A binder to this site on Protein HipA has to solve a problem of mixed chemistry. The surface is largely helical, with acidic and basic side chains lying close together among small nonpolar patches and a polar loop, so a charge that complements one residue may repel its neighbour.

The target sequence is: MNMPNELNTRSERVVEEIRAEMARQQITVDALSEQSGIPISTLRRSVKGHRPFTINELFVITRLLDTTVVKIIQRTEDRLAA

The starting binder is an antibody Fv: VH: QVQLQESGPGLVKPSETLSLTCTVSGGSINNSDYNWGWIRQPPGKGLEWIGSITDEEKTFYNPSLKSRVTISVDTSKNQFSLKMNSMTAADTAVYYCAREEIKEIEDEGGFYVNQIDYWGQGTLVTVSS VL: QSALTQPPSVSGAPGQRVAISCTGSSADIDPGQFVHWYQQLPRTAPKLLIYGNSVRPSGVPDRFSGSQSGTSASLVITGLQPEDEADYFCQSLAGSPRSQVFGTGTKVTVL

The two are predicted to dock like this:
């Protein structure tokens, strides 16, 4: 395991889990932008992994996805352990 | 391999409630990689999504049907169900249950999609007085 | 109530190319949303043909291809075969929250 890449992998996996949850919850990027108040171009960059989510953005987004930041992180950790 | 089988009455009287069950075999319904859906098709016409349910029992419904539709899951029987109230002749259709796969499209940062990867064989429900 | 618009029918001789359009509002089809295609052979349940605009599941011949541009998606069948005679439906997420929408359907006839 490459130590510098572990942190990048965790961040990338969190974003992957958010993308999976958006599909599970059947919500479009446009709808998520409108309901969260995050501008569409900003949200698209974050969803693609080109811009980190802020902590506040994670709380808003996971609430709109009917889940929690803790649950998203737990699923991410569970996938990394496998 | 997964298989989906619809069961329920083929004939329903107007104003009564339709109740259908989909039995899932070859895989567990309690899996966050899948949502479970109901779709209908009036004879000779197109497909209409009725609604879907997640492994955590969250439901999504077609807005035009939402007031009279309930979808539920029974994980102990590996089944999910459709209840539709106040049936009319316009509701005569083949009803399909479906598995909706939450899947990554590789490359370019890994988008996820929700598509129907398996359909049941369908069951005709006729609403007749 | 809302549906993606498809031509009611297209036809072609064996070996020819046919294309099926699927058109919706920007809320239904845009760069952040994906279109899926289903094939329904006569008197059978639909089956998944293309997902994520252009990805073929295992077992689907490479003569089927899909693409998306603007508010429109397209399914192309090259080398048309008699067994391709079927109804084809597109699907995406609807712009209203948390719902799915199918296209109106296209009957492909092989002449």
């Amino acid at each position: 395991m490459n130590m510098p890449n572990e942190l990048n992998t965790r961040s990338e996996r969190v974003v992957e889990e958010i993308r999976a949850e958006m599909a599970r919850q059947q919500i479009t990027v446009d709808a998520l932008s409108e309901q969260s108040g995050i501008p569409i171009s900003t949200l698209r960059r974050s969803v693609k992994g080109h811009r980190p989510f802020t902590i506040n953005e994670l709380f808003v987004i996971t609430r709109l996805l009917d889940t929690t930041v803790v649950k998203i992180i737990q699923r991410t950790e569970d996938r990394l352990a496998a | 391999q997964v298989q989906l089988q619809e069961s329920g009455p083929g004939l329903v009287k107007p104003s009564e409630t339709l109740s259908l069950t989909c039995t899932v075999s070859g895989g567990s319904i309690n899996n966050s990689d899948y949502n479970w859906g109901w779709i209908r098709q009036p004879p000779g016409k197109g497909l209409e999504w009725i609604g879907s349910i997640t492994d955590e029992e969250k439901t999504f419904y077609n807005p035009s049907l939402k007031s009279r539709v309930t979808i539920s899951v029974d994980t102990s029987k590996n089944q999910f169900s459709l209840k539709m109230n106040s049936m009319t002749a316009a509701d005569t259709a083949v009803y399909y249950c479906a598995r909706e796969e939450i899947k990554e499209i590789e490359d370019e940062g890994g988008f996820y999609v929700n598509q129907i990867d398996y359909w049941g064989q369908g069951t005709l429900v006729t609403v007749s007085s | 109530q809302s549906a993606l618009t498809q031509p009611p029918s297209v036809s072609g001789a064996p070996g020819q190319r046919v294309a099926i359009s699927c058109t919706g509002s920007s809320a239904d089809i845009d760069p952040g949303q994906f279109v899926h295609w289903y094939q329904q052979l006569p008197r059978t349940a639909p089956k998944l043909l293309i997902y994520g605009n252009s990805v073929r599941p295992s077992g689907v011949p490479d003569r089927f291809s899909g693409s998306q541009s603007g508010t429109s998606a397209s399914l192309v069948i090259t080398g048309l075969q008699p067994e391709d005679e079927a109804d084809y439906f597109c699907q995406s997420l609807a712009g209203s929250p948390r719902s799915q929408v199918f296209g109106t359907g296209t009957k492909v006839t092989v002449l």

All structures and effects on binding here are computed, not measured. Numbering runs sequentially along each chain. Binder residues carry the prefix VH or VL, and residues without one belong to HipA. Each step modifies the running best, initially the starting Fv.

## Step 1: VH E104R + VL G32D

VH Glu104 in CDR-H3 lies near the like charge of HipA Glu16, while VL Gly32 in CDR-L1 has no stable contact. The binder bearing both substitutions is predicted to stick to the target better than the starting design, and it becomes the running best.

VH Arg104 now forms a salt bridge with Glu16. VL Asp32 forms another with Arg44 and rests against Val29. Better charge complementarity probably explains the gain, although the two contributions cannot be separated here.

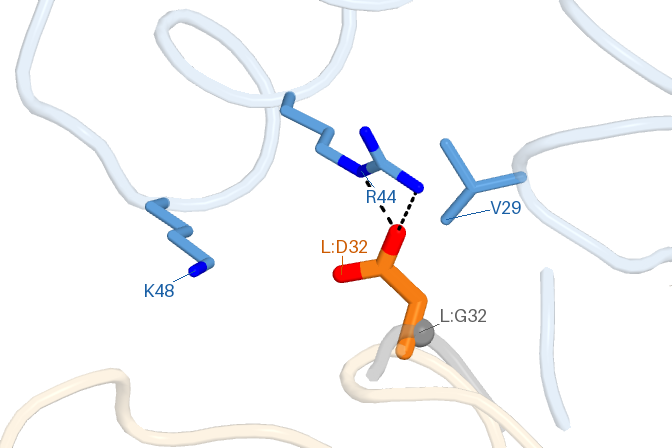
VL G32D beside HipA Val29, Arg44 and Lys48, with the old side chain gray, the new one orange and target residues blue. Each close-up shows one of several predicted models, with close polar atoms joined by dashes; the text goes by what most predictions agree on, which may be fewer bonds.

## Step 2: VH G110D + VL Q100Y

The backbone of VH Gly110 in CDR-H3 hydrogen-bonds to Arg19, and VL Gln100 in CDR-L3 hydrogen-bonds to Gln26. Introducing the pair sharply decreases predicted affinity, so it is discarded.

VH Asp110 keeps the backbone bond but brings negative charge near Glu16, while VL Tyr100 only grazes Gln26. Repulsion, a poorly accommodated ring, or both may be responsible.

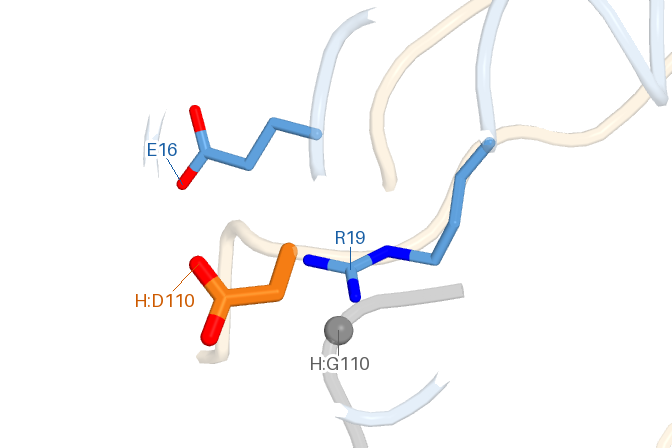
VH G110D with HipA Glu16 and Arg19.

## Step 3: VH S32T + VL S26N + VL L93F + VL R98K

VH Ser32 in CDR-H1 bonds to Arg24 through its backbone, and VL Ser26 in CDR-L1 brushes HipA Asp30. In CDR-L3, VL Leu93 rests on Gln26, while VL Arg98 lies against Gln26 and Ile27 and hydrogen-bonds to Gln25 and the Leu64 backbone. In the model, these substitutions render the binder far less potent at binding, and none is kept.

VL Lys98 contacts Gln26 and Thr28 but loses those hydrogen bonds, plausibly because one amine cannot replace a branched guanidinium group. VH Thr32 also loses its bond, so the cause may be shared. VL Phe93 still meets Gln26, and VL Asn26 has no lasting partner.

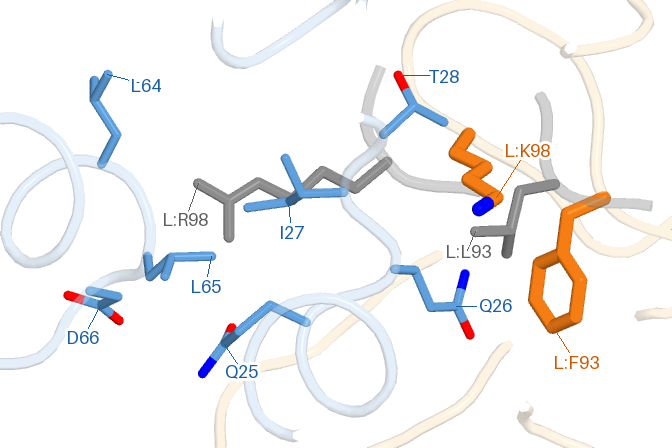
VL R98K + VL L93F with HipA Gln25 to Thr28 and Leu64 to Asp66.

## Step 4: VH I102F

VH Ile102 in CDR-H3 sits against Ala23 and Arg24. The substitution is expected to make the Fv bind much worse, and isoleucine stays.

The ring touches the same residues, but VH Asn114 loses its hydrogen bond to the Ala23 backbone, while VH Lys58 gains one to Gln25. The bulkier side chain probably disturbs the loop's fit against the helix: hydrophobic residues of different shapes are not interchangeable.

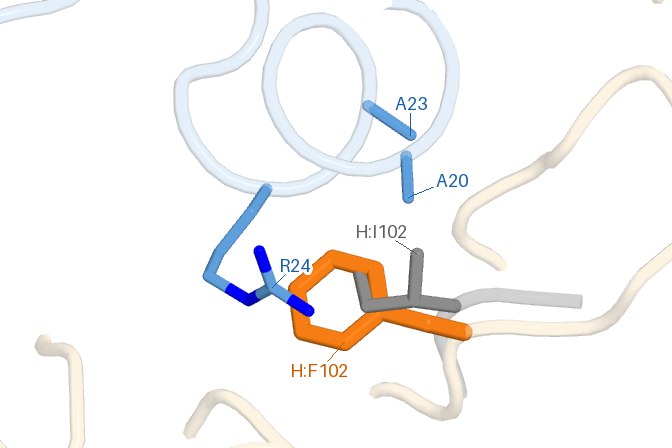
VH I102F with HipA Ala20, Ala23 and Arg24.

## Step 5: VH S32R

VH Ser32 engages Arg24 through a backbone hydrogen bond. The binder bearing S32R is predicted to stick better than the running best, and replaces it.

VH Arg32 preserves that bond, lies along Arg24 and reaches Glu21 to form a salt bridge. These additions apparently outweigh the nearby positive charges of Arg24 and Arg75.

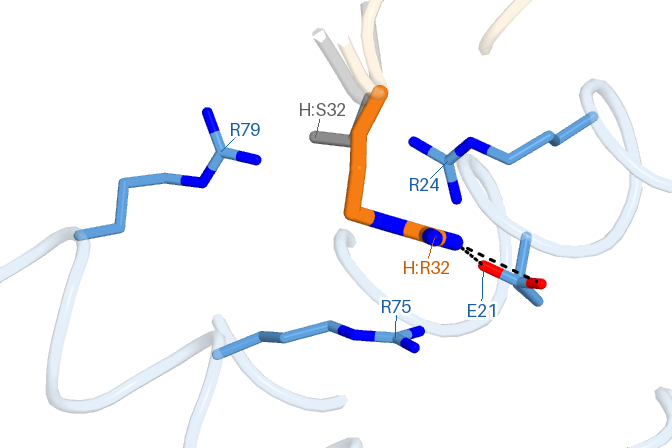
VH S32R among HipA Glu21, Arg24, Arg75 and Arg79.

## Step 6: VH F111M + VL Q33T + VL A94D + VL S99A

VH Phe111 in CDR-H3 leans on Lys48, and VL Gln33 in CDR-L1 on Thr28. In CDR-L3, VL Ala94 and VL Ser99 skim Thr28 and Gln26, respectively. Introducing the set increases computed affinity, and all four are carried forward.

VH Met111 contacts Arg19 and Val47 as well as Lys48, whereas the new VL residues make little or no contact. Elsewhere, VH Tyr112 gains a hydrogen bond to Glu16, and VL Leu93 meets Ile27. A flexible methionine may follow this surface better than a rigid ring, but its effect is not isolated.

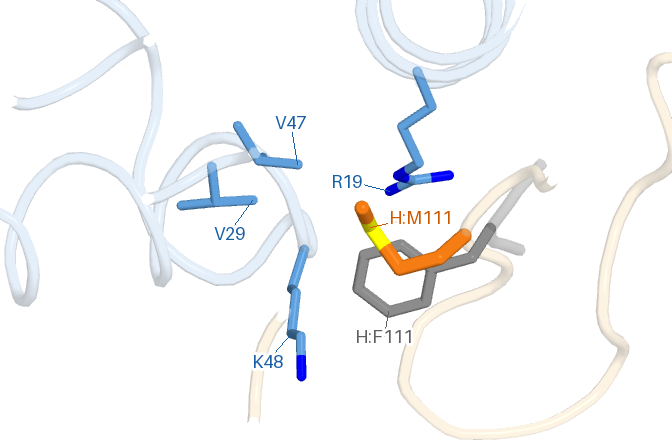
VH F111M with HipA Arg19, Val29, Val47 and Lys48.

## Step 7: VH S52V + VH G110Y

VH Ser52 in CDR-H2 only grazes Gln26, as VH Gly110 now does Glu16 and Arg19. The pair renders the modelled binder neither appreciably more nor less potent, and is not adopted.

VH Val52 and VH Tyr110 remain in marginal contact with Gln26 and Arg19, respectively. Extra bulk seems to offer little when it finds no surface to cover.

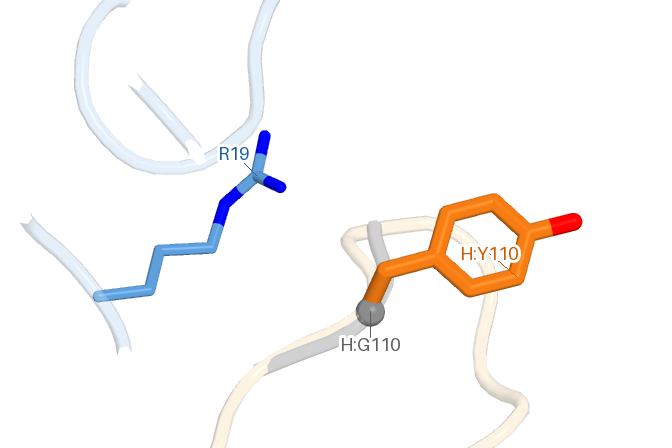
VH G110Y beside HipA Arg19.

## Step 8: VL D30N

VL Asp30 in CDR-L1 faces another carboxylate, HipA Asp30. The substitution is predicted to make the Fv bind much as before, so the running best stands.

VL Asn30 turns the repulsion into a hydrogen bond, but VL Asp32 now lies near HipA Asp30, and VL Leu93 loses its contact with Ile27. The gains and losses may cancel.

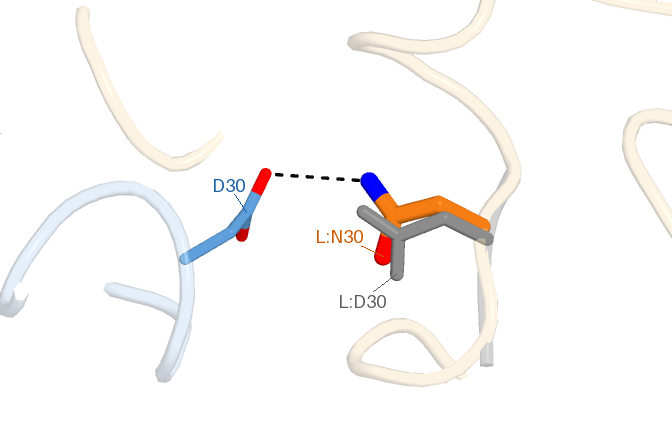
VL D30N opposite HipA Asp30.

## Step 9: VH N31S

VH Asn31 in CDR-H1 has no persistent contact with HipA. The binder bearing N31S is expected to stick about as well as the running best, and is set aside. Serine finds no partner either, which probably explains the indifference.

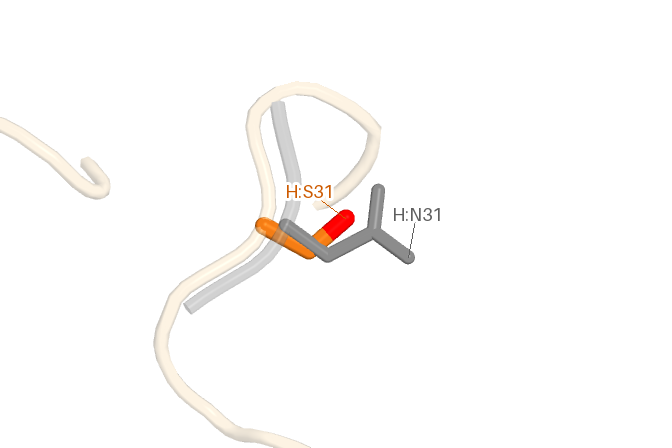
VH N31S, with no target residue near enough to draw.

## Step 10: VL Q100L

VL Gln100 hydrogen-bonds to Gln26. Introducing leucine leaves predicted affinity essentially unchanged, and glutamine is retained.

VL Leu100 cannot form that bond and scarcely reaches Gln26. The bond therefore appears dispensable here, suggesting that its loss alone does not explain step 2.

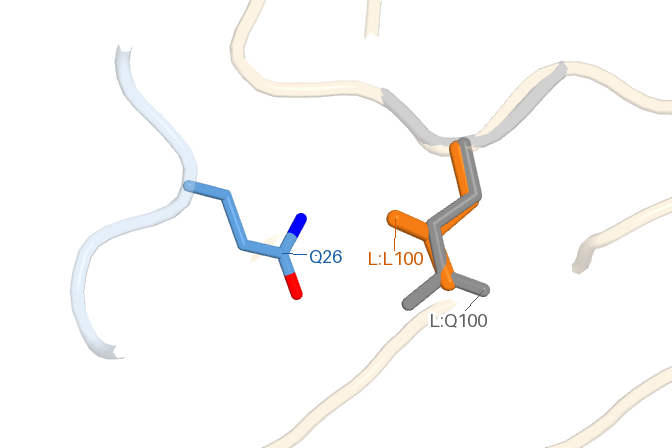
VL Q100L beside HipA Gln26.

## Step 11: VL G95S + VL Q100L

VL Gly95 in CDR-L3 lightly touches Gln26 to Thr28, Ala31 and Gln35, while VL Gln100 bonds to Gln26. Together the substitutions render the binder less potent in the model, and both are dropped.

VL Ser95 settles against Thr28 and VL Leu100 against Gln26, neither with a hydrogen bond. Since Q100L alone is tolerated, the cost seems to come from serine or from the combination. The contacts show no clear cause.

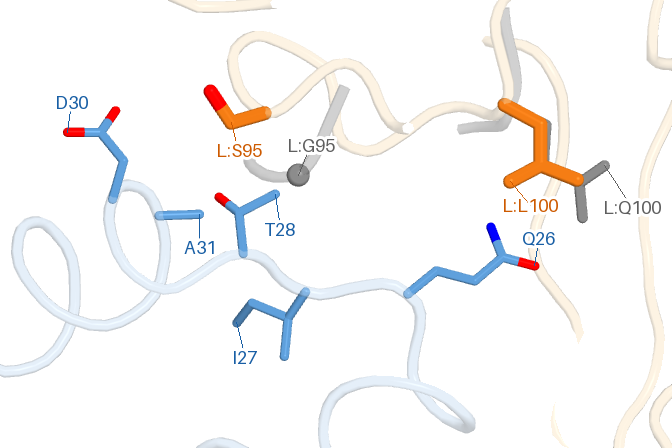
VL G95S + VL Q100L with HipA Gln26 to Thr28, Asp30 and Ala31.

## Step 12: VL D30N + VL G95S

VL Asp30 sits near HipA Asp30, and VL Gly95 skims the loop around Ile27. This pairing is computed to make the Fv bind about equally well, and is not kept.

VL Asn30 again bonds to HipA Asp30. VL Ser95 now rests on Ile27 and hydrogen-bonds to both the side chain and backbone of Thr28. Serine's effect thus seems to depend on context, and these bonds may only repay the cost of accommodating it.

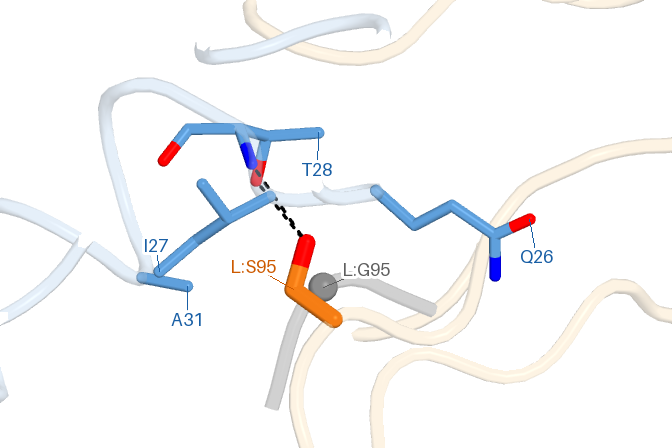
VL G95S with HipA Gln26, Ile27, Thr28 and Ala31.

## Step 13: VH D55R + VH K58R

In CDR-H2, VH Asp55 brushes Arg24 and VH Lys58 forms a salt bridge with Asp66. The binder bearing both arginines is predicted to stick about as well as the running best, which stays in place.

VH Arg58 preserves the bridge, suggesting that either basic residue serves, while VH Arg55 has no steady partner. The bridges from VH Arg32 to Glu21 and VH Glu56 to Arg75 disappear without evident cost, a caution against crediting any one ion pair too heavily.

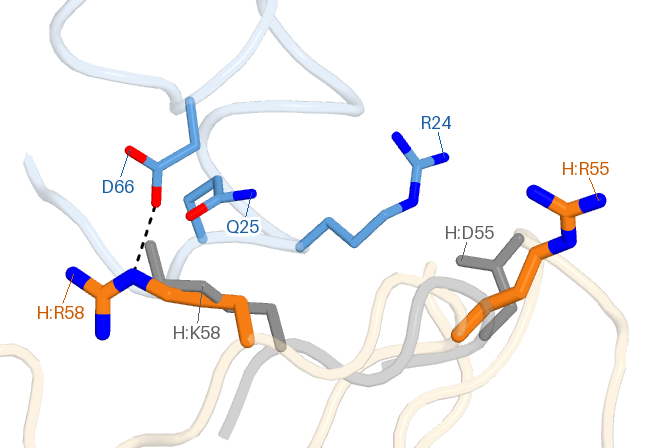
VH D55R + VH K58R with HipA Arg24, Gln25 and Asp66.

## Step 14: VH F60W + VH G110E

VH Phe60 in CDR-H2 covers Gln25 and Gln26, and VH Gly110 grazes Glu16 and Arg19. Introducing the pair decreases modelled affinity, so neither is retained.

VH Trp60 lies against Arg24 and Gln25 instead, and VH Glu110 hardly reaches Arg19. Packing is lost between VH Ile102 and Ala23, VH Arg104 and Glu16, and VL Leu93 and Ile27. The larger ring may shift the interface, though the added acid could also contribute.

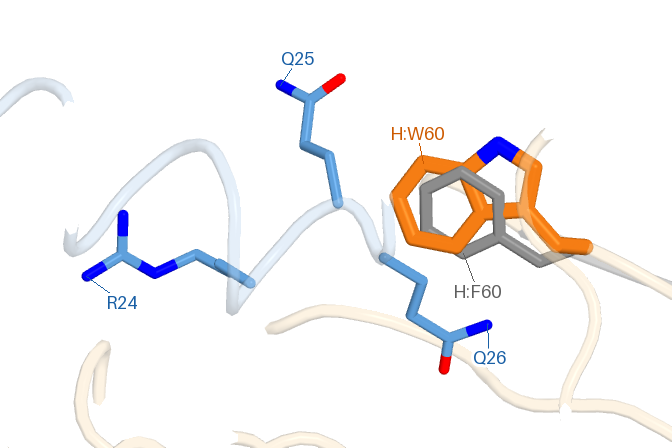
VH F60W with HipA Arg24, Gln25 and Gln26.

## Step 15: VH Y112V

VH Tyr112 in CDR-H3 hydrogen-bonds to Glu16 and lies across Glu16, Arg19 and Ala20. Y112V is predicted to render the binder neither notably more nor less potent, and tyrosine stays.

VH Val112 gives up Glu16 but keeps Arg19 and Ala20 and adds Ala23. Nonpolar contact with this helix may matter more than the hydroxyl's bond.

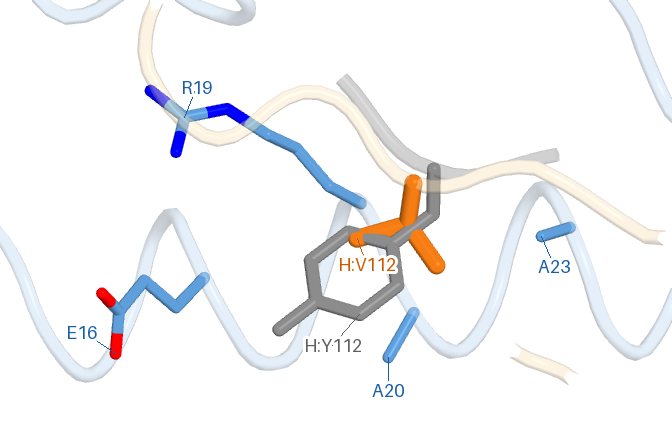
VH Y112V with HipA Glu16, Arg19, Ala20 and Ala23.

## Step 16: VL D32S

VL Asp32 contacts Val29 and forms a salt bridge with Arg44. Serine is expected to make the Fv bind much the same, so aspartate remains.

VL Ser32 loses Arg44 but stays against Val29 and hydrogen-bonds to its backbone. Either this bond compensates, or the salt bridge contributes little to the gain in step 1.

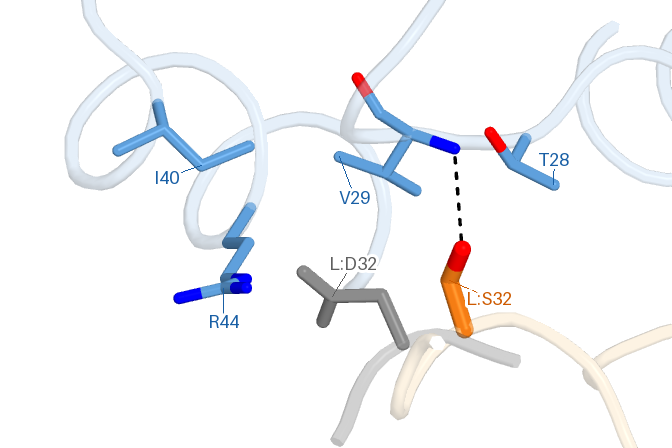
VL D32S with HipA Thr28, Val29, Ile40 and Arg44.

## Step 17: VH R32F + VH G110N + VL R98A + VL Q100M

VH Arg32 engages Glu21 and Arg24, and VH Gly110 skims Glu16 and Arg19. VL Arg98 hydrogen-bonds to Gln25, Gln26 and Leu64, and VL Gln100 to Gln26. The binder bearing all four substitutions is predicted to stick far worse than the running best, and is rejected.

VL Ala98 holds only Gln26, which VL Met100 merely brushes. VH Phe32 keeps Arg24 and meets Arg79 but loses Glu21, while the VH Asn110 backbone bonds to Arg19. Losing the VL Arg98 network is a likely cause, though not a separable one.

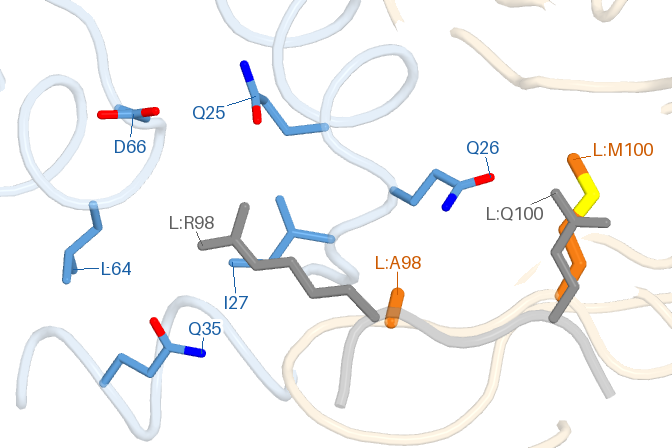
VL R98A + VL Q100M with HipA Gln25 to Ile27, Gln35, Leu64 and Asp66.

## Step 18: VH G110N + VH Y112P + VL D30A + VL R98I

VH Gly110 lies lightly against Glu16 and Arg19, which VH Tyr112 covers along with Ala20. VL Asp30 faces HipA Asp30, and VL Arg98 links Gln25, Gln26, Ile27 and Leu64. Introducing these substitutions greatly decreases computed affinity, and the running best is unchanged.

VL Ile98 retains only a trace of contact with Gln26, and VL Ala30 has no stable partner. VH Asn110 bonds to Arg19 through its backbone. VH Pro112 meets Arg19 and Ala23, and VH Arg104 switches from Glu16 to Glu17. Both the lost hydrogen bonds and a CDR-H3 reshaped by proline could contribute.

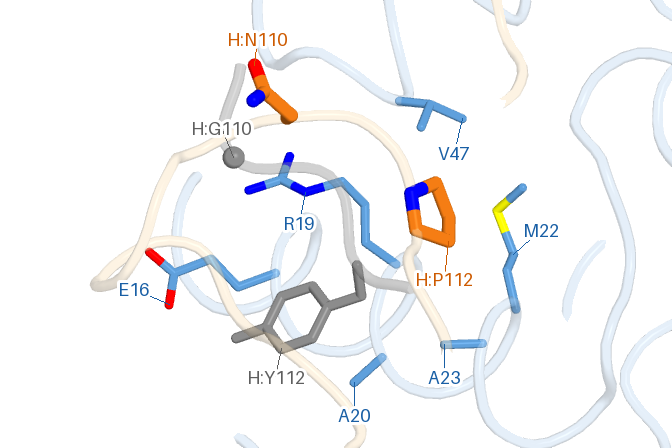
VH Y112P + VH G110N with HipA Glu16, Arg19, Ala20, Met22, Ala23 and Val47.

## The resulting design

The overall best carries VH S32R + E104R + F111M and VL G32D + Q33T + A94D + S99A, from steps 1, 5 and 6. It is predicted to bind far better than the starting Fv, with a confidently modelled interface.

Its sequence is: VH: QVQLQESGPGLVKPSETLSLTCTVSGGSINNRDYNWGWIRQPPGKGLEWIGSITDEEKTFYNPSLKSRVTISVDTSKNQFSLKMNSMTAADTAVYYCAREEIKRIEDEGGMYVNQIDYWGQGTLVTVSS VL: QSALTQPPSVSGAPGQRVAISCTGSSADIDPDTFVHWYQQLPRTAPKLLIYGNSVRPSGVPDRFSGSQSGTSASLVITGLQPEDEADYFCQSLDGSPRAQVFGTGTKVTVL

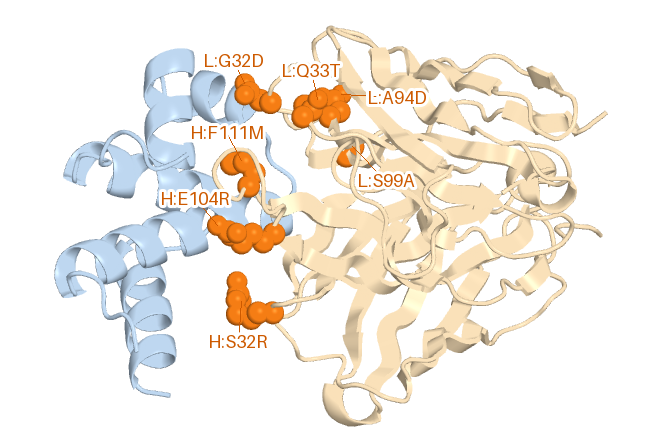
The whole complex, with HipA pale blue, the binder pale orange and side chains that differ from the start as orange spheres.

The predictions favor closely fitted nonpolar side chains over HipA Arg19 to Gln26: isoleucine at VH 102, phenylalanine at VH 60, methionine at VH 111, and tyrosine or valine at VH 112. Around them they favor arginines, at VH 32 for Glu21 and Arg24, at VH 104 for Glu16, and at VL 98 for Gln25 and the Leu64 backbone. A basic residue at VH 58 and a small polar one at VL 32 also suit the site. The preferences at VH 32 and VH 102 are the clearest, because single substitutions isolate them.

The predictions argue against phenylalanine at VH 102 and, less directly, against tryptophan at VH 60, an acid at VH 110, or VL G95S together with VL Q100L. Every variant that replaces VL Arg98 fares far worse, although each carries other substitutions, so this arginine is best preserved. An extra hydrogen bond or added bulk brings little predicted benefit by itself, and is worth pursuing only where the existing fit survives.